User: The target is a DUF5818 domain-containing protein from Sphingomonadaceae.

Target sequence: MPMGTRHTVTGILHWDDRQGLYRLDVATGGYWFAHLPRRARHLPGRKVTVEGIRSGFNLLTVRTIIAIDGVKVKPPWFVRLRRFLARRPA

Starting nanobody, numbered sequentially: EVKLVESGGGLVQPGGSLRLSCAASGSIFNILIMGWYRQTPGKQRDLVADILINGNTRYGDSVKGRFTISRDNTKNTVYLQMNSLKPEDTAVYYCYGLVDSDDEYWGQGTQVTVSS

Backbone model:
Amino acid sequence: MPMGTRHTVTGILHWDDRQGLYRLDVATGGYWFAHLPRRARHLPGRKVTVEGIRSGFNLLTVRTIIAIDGVKVKPPWFVRLRRFLARRPA
Amino acid sequence: EVKLVESGGGLVQPGGSLRLSCAASGSIFNILIMGWYRQTPGKQRDLVADILINGNTRYGDSVKGRFTISRDNTKNTVYLQMNSLKPEDTAVYYCYGLVDSDDEYWGQGTQVTVSS
């Protein structure tokens, strides 16, 4: 099967010590195990909205964090532009 | 590029109070999360408190009810009011900021020592 479908998921983020993975508990029931960027280590306990690709049984490889506790996060293109500008001399 | 500068650490007796400040400077858009971690030698950094740009707060279990985090978005500054300090609170306190989905920044650390 080629790369899985794209999903946007909102849930309470937890770190699952036993699996060594993040878990998103969805309000309607169910959950996803997830791979997230390292900055996500600050997020367990918060409600997040993420976009990712299904990369295994009930596993999401997250590409983008869209919102944290209802606050929209800057999109990746904006982050890349800001990084580009920050590397330039004043 | 964001620079975080901490102040307010020091030596205090048990039961005392300290107020930490951390000011962010540089090319600042929205600092999504600002907060504090602490570290004792040989241990990992532990969350003390953080605060989202909308004011939502989160506290570590050992500091709930004793510490209060706040932020002034006009100054891009986060404050940690530490009351009822205990020897167990002795640590290096690090400010951190999550500027956007990809970038986190850390301060240099400030020592807090609670001892008789």

All structures and outcomes here are computed, not measured in experiments.

What does I33L in the binder's CDR1 do?

Advisor: I33L leaves computed binding about the same. Isoleucine only grazes target L43 and R46, and leucine does likewise while also brushing H42. The starting nanobody remains the reference, the best design so far.

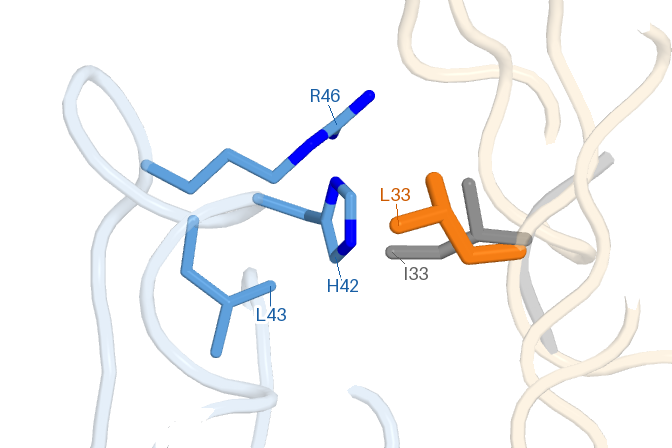
I33L beside target H42, L43 and R46, with the old side chain gray, the new one orange and target residues blue. Dashes in these pictures mark polar contacts in a single prediction; the discussion ignores those that don't recur across predictions.

User: What about L32D in CDR1 with D100G in CDR3?

Advisor: This candidate is predicted to bind more tightly and becomes the reference. L32 rests against target I68 and V73; D32 keeps V73 and adds a salt bridge to K74 and a hydrogen bond to its backbone. G100 gives up the aspartate's salt bridge to target R82. The binder shifts, bringing its F29 and N30 to target K74 while its Y37 leaves target H42. Better engagement of K74 may outweigh the losses, but neither mutation can be credited alone.

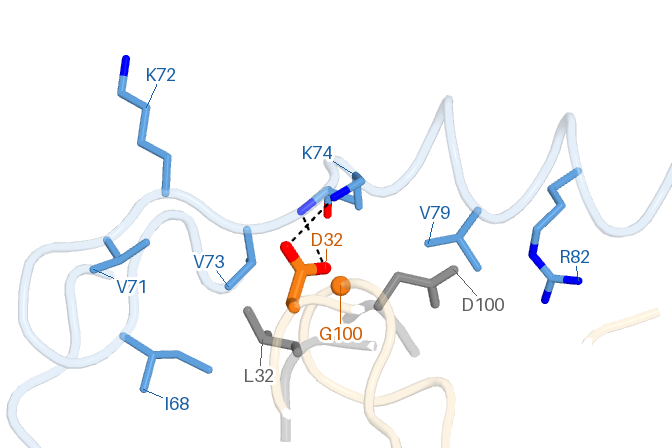
L32D and D100G with target I68, V73, K74, V79 and R82.

User: How does V99E in CDR3 fare?

Advisor: V99E makes little predicted difference, so the reference stands. Valine lies against target K74, and glutamate forms salt bridges with both K74 and R82. The cost of stripping water from the charges may cancel their attraction.

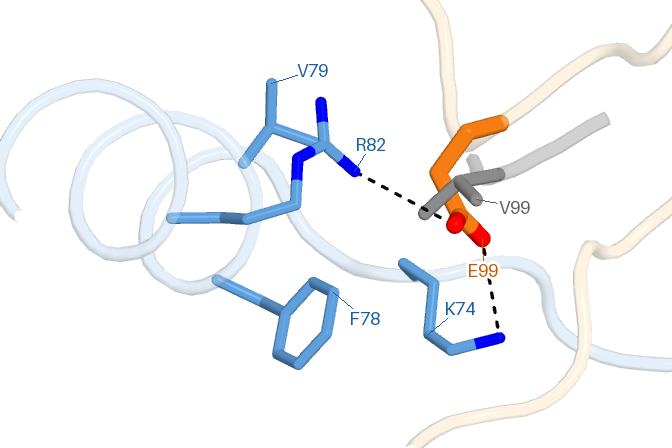
V99E near target K74, F78, V79 and R82.

User: And L98I, next door?

Advisor: L98I brings a predicted gain and is carried forward. Both leucine and isoleucine sit against target H42, so the contacts do not explain the difference.

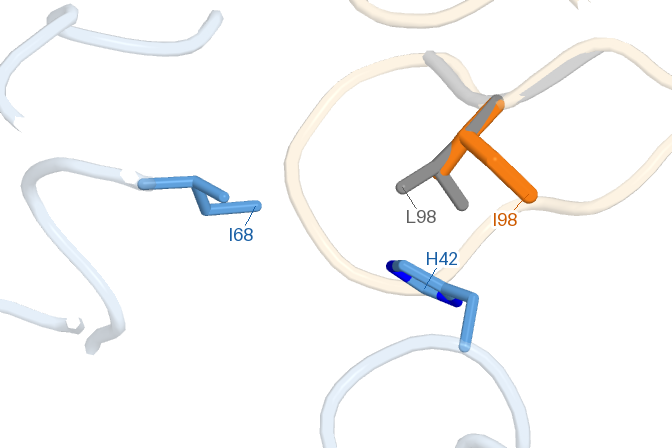
L98I with target H42 and I68.

User: What happens with N30D in CDR1 and V99A in CDR3?

Advisor: Computed binding goes down sharply. In the reference, the backbone of binder N30 hydrogen-bonds to target K74, while V99 lightly touches target K74, F78 and V79. The candidate cannot be placed reliably on the target, so its contacts are unknown, and either mutation could be responsible.

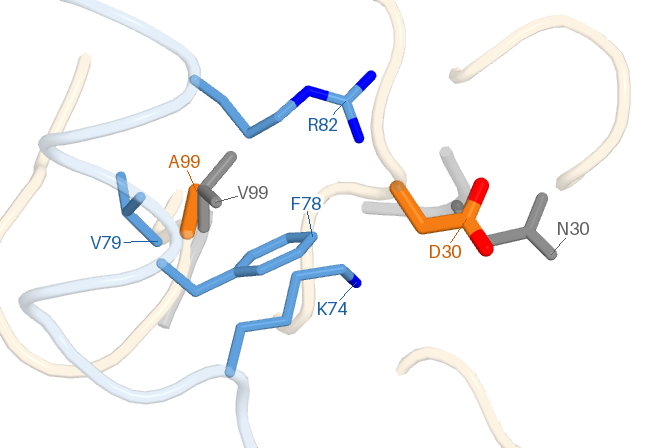
N30D and V99A near target K74, F78, V79 and R82.

User: What about F29S in CDR1 with R58K in CDR2?

Advisor: The pair is predicted to bind more weakly. The F29 ring lies against target K74, F78 and R82, whereas serine makes no lasting contact. K58 stays near the like-charged target R46, and its hydrogen bond goes to the backbone of target P44 where arginine's goes to H42. Losing the aromatic packing is a plausible cause, though this candidate does not isolate it.

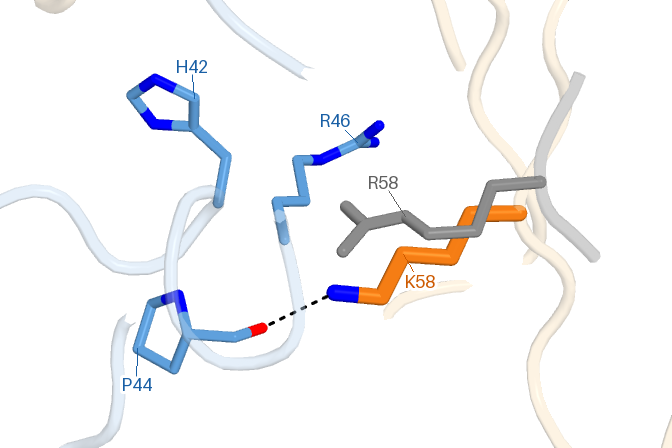
R58K beside target H42, P44 and R46.

User: And D32N together with Y96R in CDR3?

Advisor: These give a large predicted loss. Neutral N32 loses the salt bridge and hydrogen bond to target K74 and only skims I68, V71 and V73. R96 puts a positive charge near target R46, which the tyrosine merely brushes. The binder moves, and its F29 and N30 also let go of K74. Lost attraction and added repulsion may both contribute.

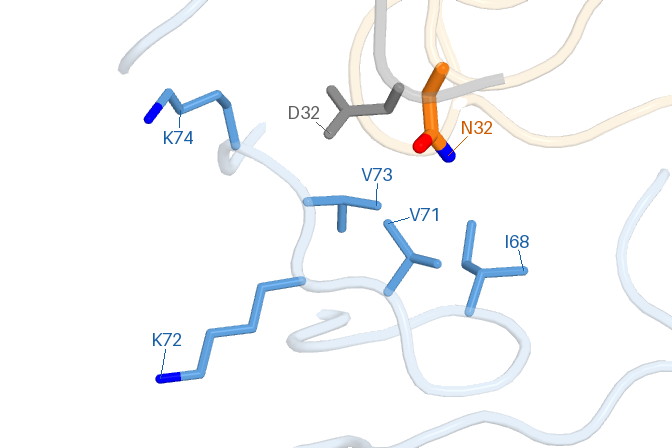
D32N with target I68, V71, K72, V73 and K74.

User: What does I53K in CDR2 do?

Advisor: I53K is disfavored by the calculation. Isoleucine hardly reaches target V71 and K74, while lysine settles against V71 and hydrogen-bonds to the K72 backbone. However, binder N30 and D32 lose their hydrogen bonds with target K74, which suggests that the new contacts come at the expense of more useful ones.

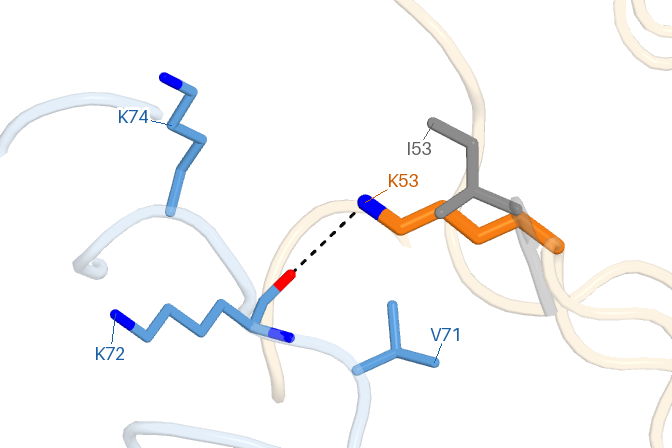
I53K near target V71, K72 and K74.

User: How about I33L combined with D102W in CDR3?

Advisor: Computed binding goes up, and both mutations enter the reference. D102 rests on target R38. Tryptophan spreads across a largely nonpolar patch of target L36, P37, A40, L43, V62 and I65, hydrogen-bonds to the R63 backbone, and bonds to R38 through its own backbone. L33 trades packing on target I68 for light contact with H42 and R46.

Because I33L alone is neutral in the starting design, the tryptophan probably supplies the gain. Its broad ring can cover hydrophobic surface while its NH donates a hydrogen bond.

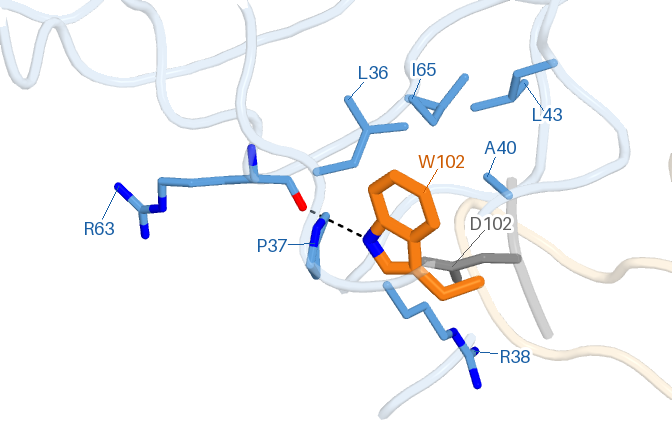
D102W with target L36, P37, R38, A40, L43, R63 and I65.

User: What comes of D50G in CDR2?

Advisor: D50G is predicted to bind far more weakly. D50 forms a salt bridge with target R46, which glycine cannot do, and no dependable binding arrangement emerges. That charge pair may help hold the binder in place.

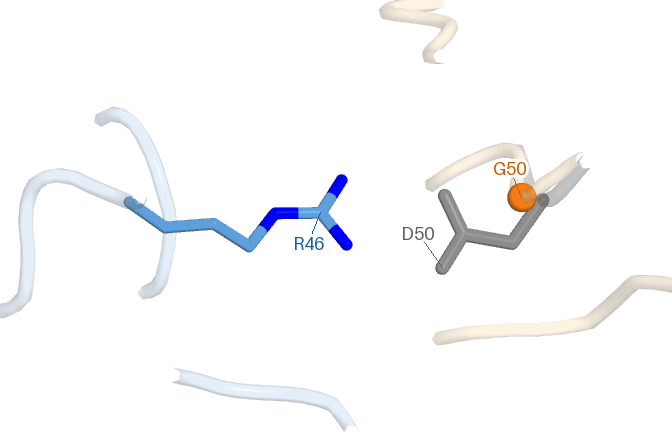
D50G, overlaid on the reference pose, beside target R46.

User: And L52K in the same loop?

Advisor: The calculation strongly disfavors L52K. Leucine nestles against target I68, D69 and V71; with lysine, the binder's placement becomes uncertain. Despite the acidic D69, the nonpolar I68 and V71 probably make this a poor place for a charge.

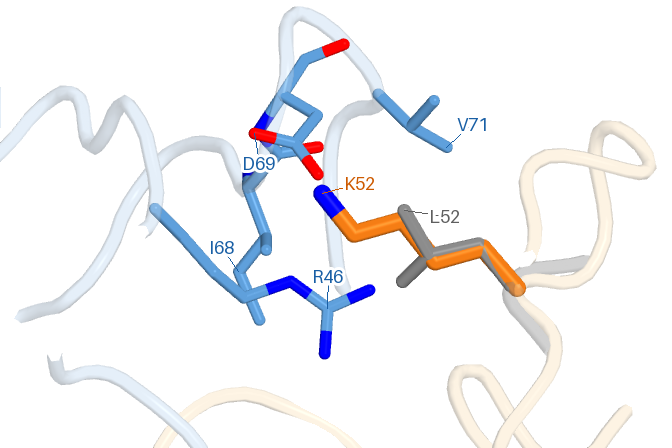
L52K, overlaid on the reference pose, with target R46, I68, D69 and V71.

User: What about I98Y and Y105D, both in CDR3?

Advisor: Together they cause a large predicted loss. I98 contacts target H42, but Y98 meets target R39, I65 and I68 in a shifted complex. Y105 grazes target R82, and D105 finds no stable partner. Binder Y37 and Y96 also leave target R41. The bulkier residue at 98 may force the move, though the two effects cannot be separated.

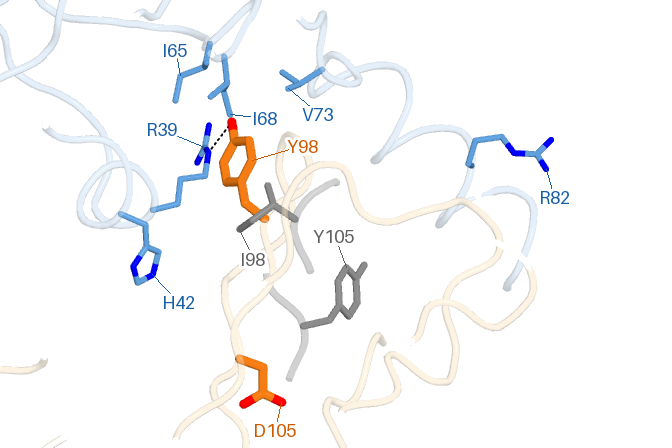
I98Y and Y105D with target R39, H42, I65, I68 and R82.

User: How does R58K do alongside I98T?

Advisor: Computed binding goes down. K58 keeps arginine's hydrogen bond to the target P44 backbone and adds one to the H42 backbone, still close to R46. The smaller, polar T98 only brushes target H42, where isoleucine packs against it, and binder Y37 and Y96 lose target R41. Looser packing could explain the result, but R58K appears only in pairs and may share the responsibility.

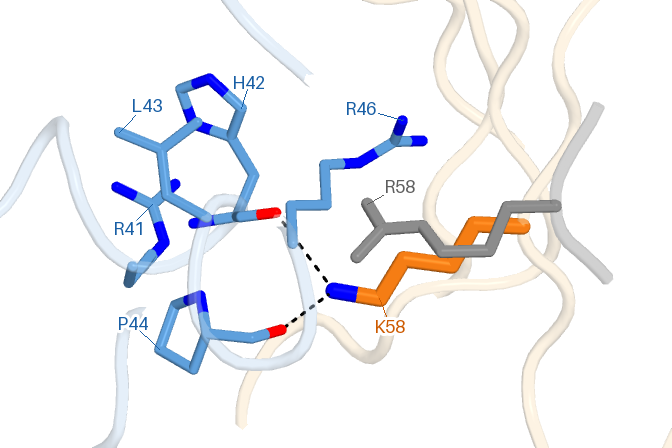
R58K near target R41, H42, L43, P44 and R46.

User: What does D50Y do?

Advisor: D50Y sends computed binding steeply down. Tyrosine cannot replace the salt bridge to target R46, and the candidate has no trustworthy placement. With both tiny glycine and bulky tyrosine faring badly, the missing negative charge is the likely common cause.

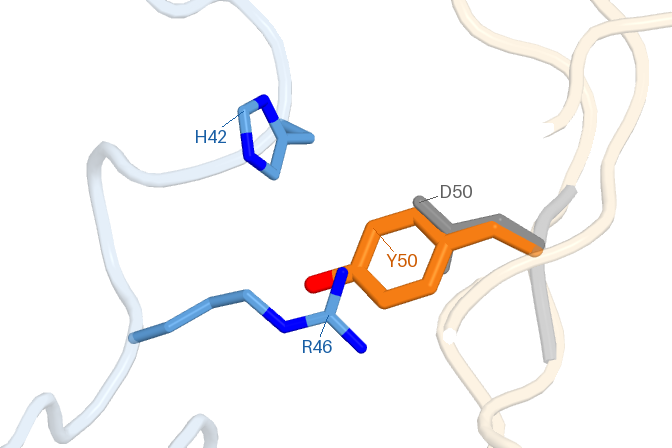
D50Y, overlaid on the reference pose, with target H42 and R46.

User: And D32Q with N56Y in CDR2?

Advisor: This candidate is predicted to bind much more weakly. Q32 hydrogen-bonds to the target backbone at K72 and K74 but lacks aspartate's salt bridge. Y56 leans on target D69, which asparagine scarcely reaches. The binder repositions, and its F29 loses target K74, F78 and R82. Both candidates that replace D32 with an amide do poorly, suggesting that the charge matters, although each carries a second mutation.

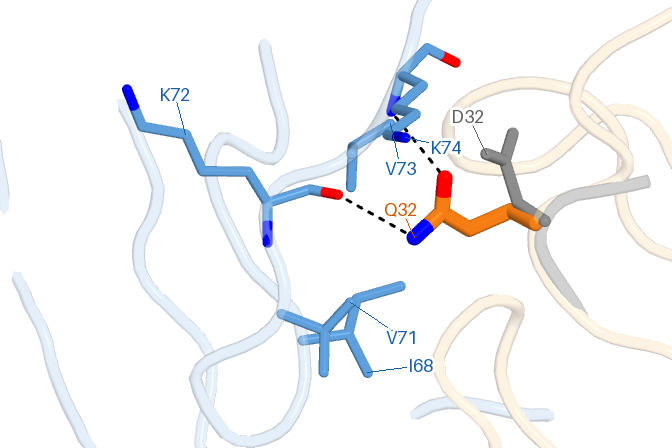
D32Q, with the old binder overlaid on the new pose, near target I68, V71, K72, V73 and K74.

User: What about Y96N?

Advisor: Computed binding is essentially unchanged, and the reference keeps Y96. Tyrosine lies against target R41, whereas asparagine has no consistent contact. Binder E104 gains a salt bridge to R41, which may compensate.

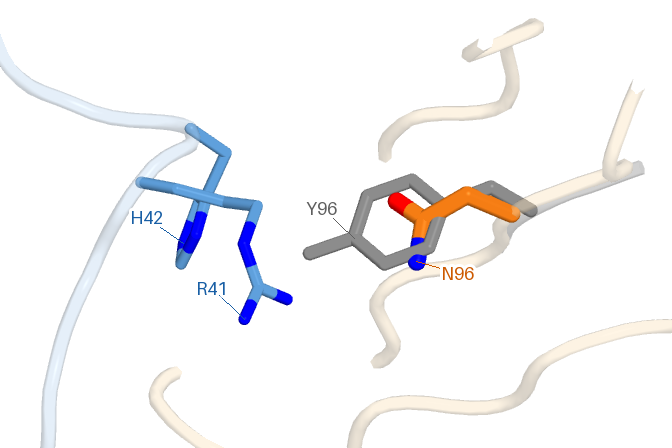
Y96N beside target R41 and H42.

User: How do G100N and D103E in CDR3 fare?

Advisor: They are strongly disfavored by the calculation. G100 and D103 touch the target only lightly, while N100 presses on target V79 and E103 forms a salt bridge with target R83. Yet the binder shifts: its F29 leaves target K74 and F78, and its N30 loses the backbone hydrogen bond to K74. The larger side chains may gain their contacts by displacing CDR1.

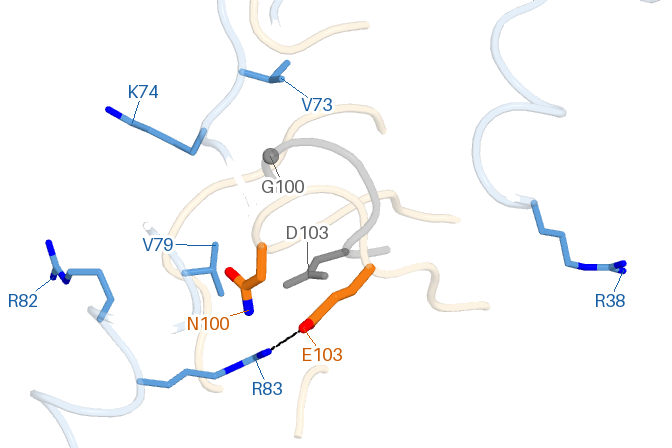
G100N and D103E with target R38, K74, V79, R82 and R83.

User: Which design is best overall, and what does this target want from a binder?

Advisor: The best carries L32D, I33L, L98I, D100G and D102W, and is predicted to bind far more tightly than the starting nanobody.

Its sequence: EVKLVESGGGLVQPGGSLRLSCAASGSIFNIDLMGWYRQTPGKQRDLVADILINGNTRYGDSVKGRFTISRDNTKNTVYLQMNSLKPEDTAVYYCYGIVGSWDEYWGQGTQVTVSS

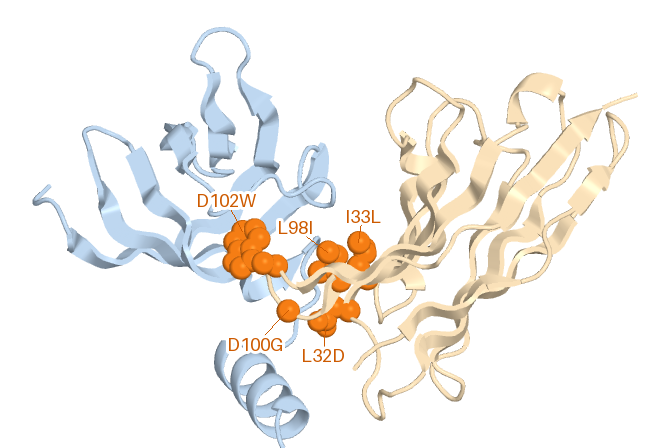
The whole final complex, with the target pale blue, the binder pale orange and side chains that differ from the start as orange spheres.

The predictions favor well-placed acids combined with hydrophobic packing on this positively charged surface. Binder D50 pairs with target R46, and binder D32 with target K74, supported by the backbone of binder N30. Among the binder's nonpolar residues, they favor tryptophan at 102 for the patch around target L36, L43 and I65, leucine at 52 against target I68 and V71, isoleucine at 98 against target H42, and probably an aromatic ring at 29 beside target F78 and R82. Binder position 33 accepts isoleucine or leucine, 96 tolerates asparagine and 99 tolerates glutamate.

The predictions argue against removing the acid at binder position 50 or placing lysine at 52 or 53. Less certainly, because the mutations come in pairs, they disfavor neutralizing 32, putting arginine at 96, using tyrosine or threonine at 98, and enlarging G100. An extra salt bridge does not by itself bring a predicted gain, and new contacts are best sought where they leave CDR1's hold on target K74 intact.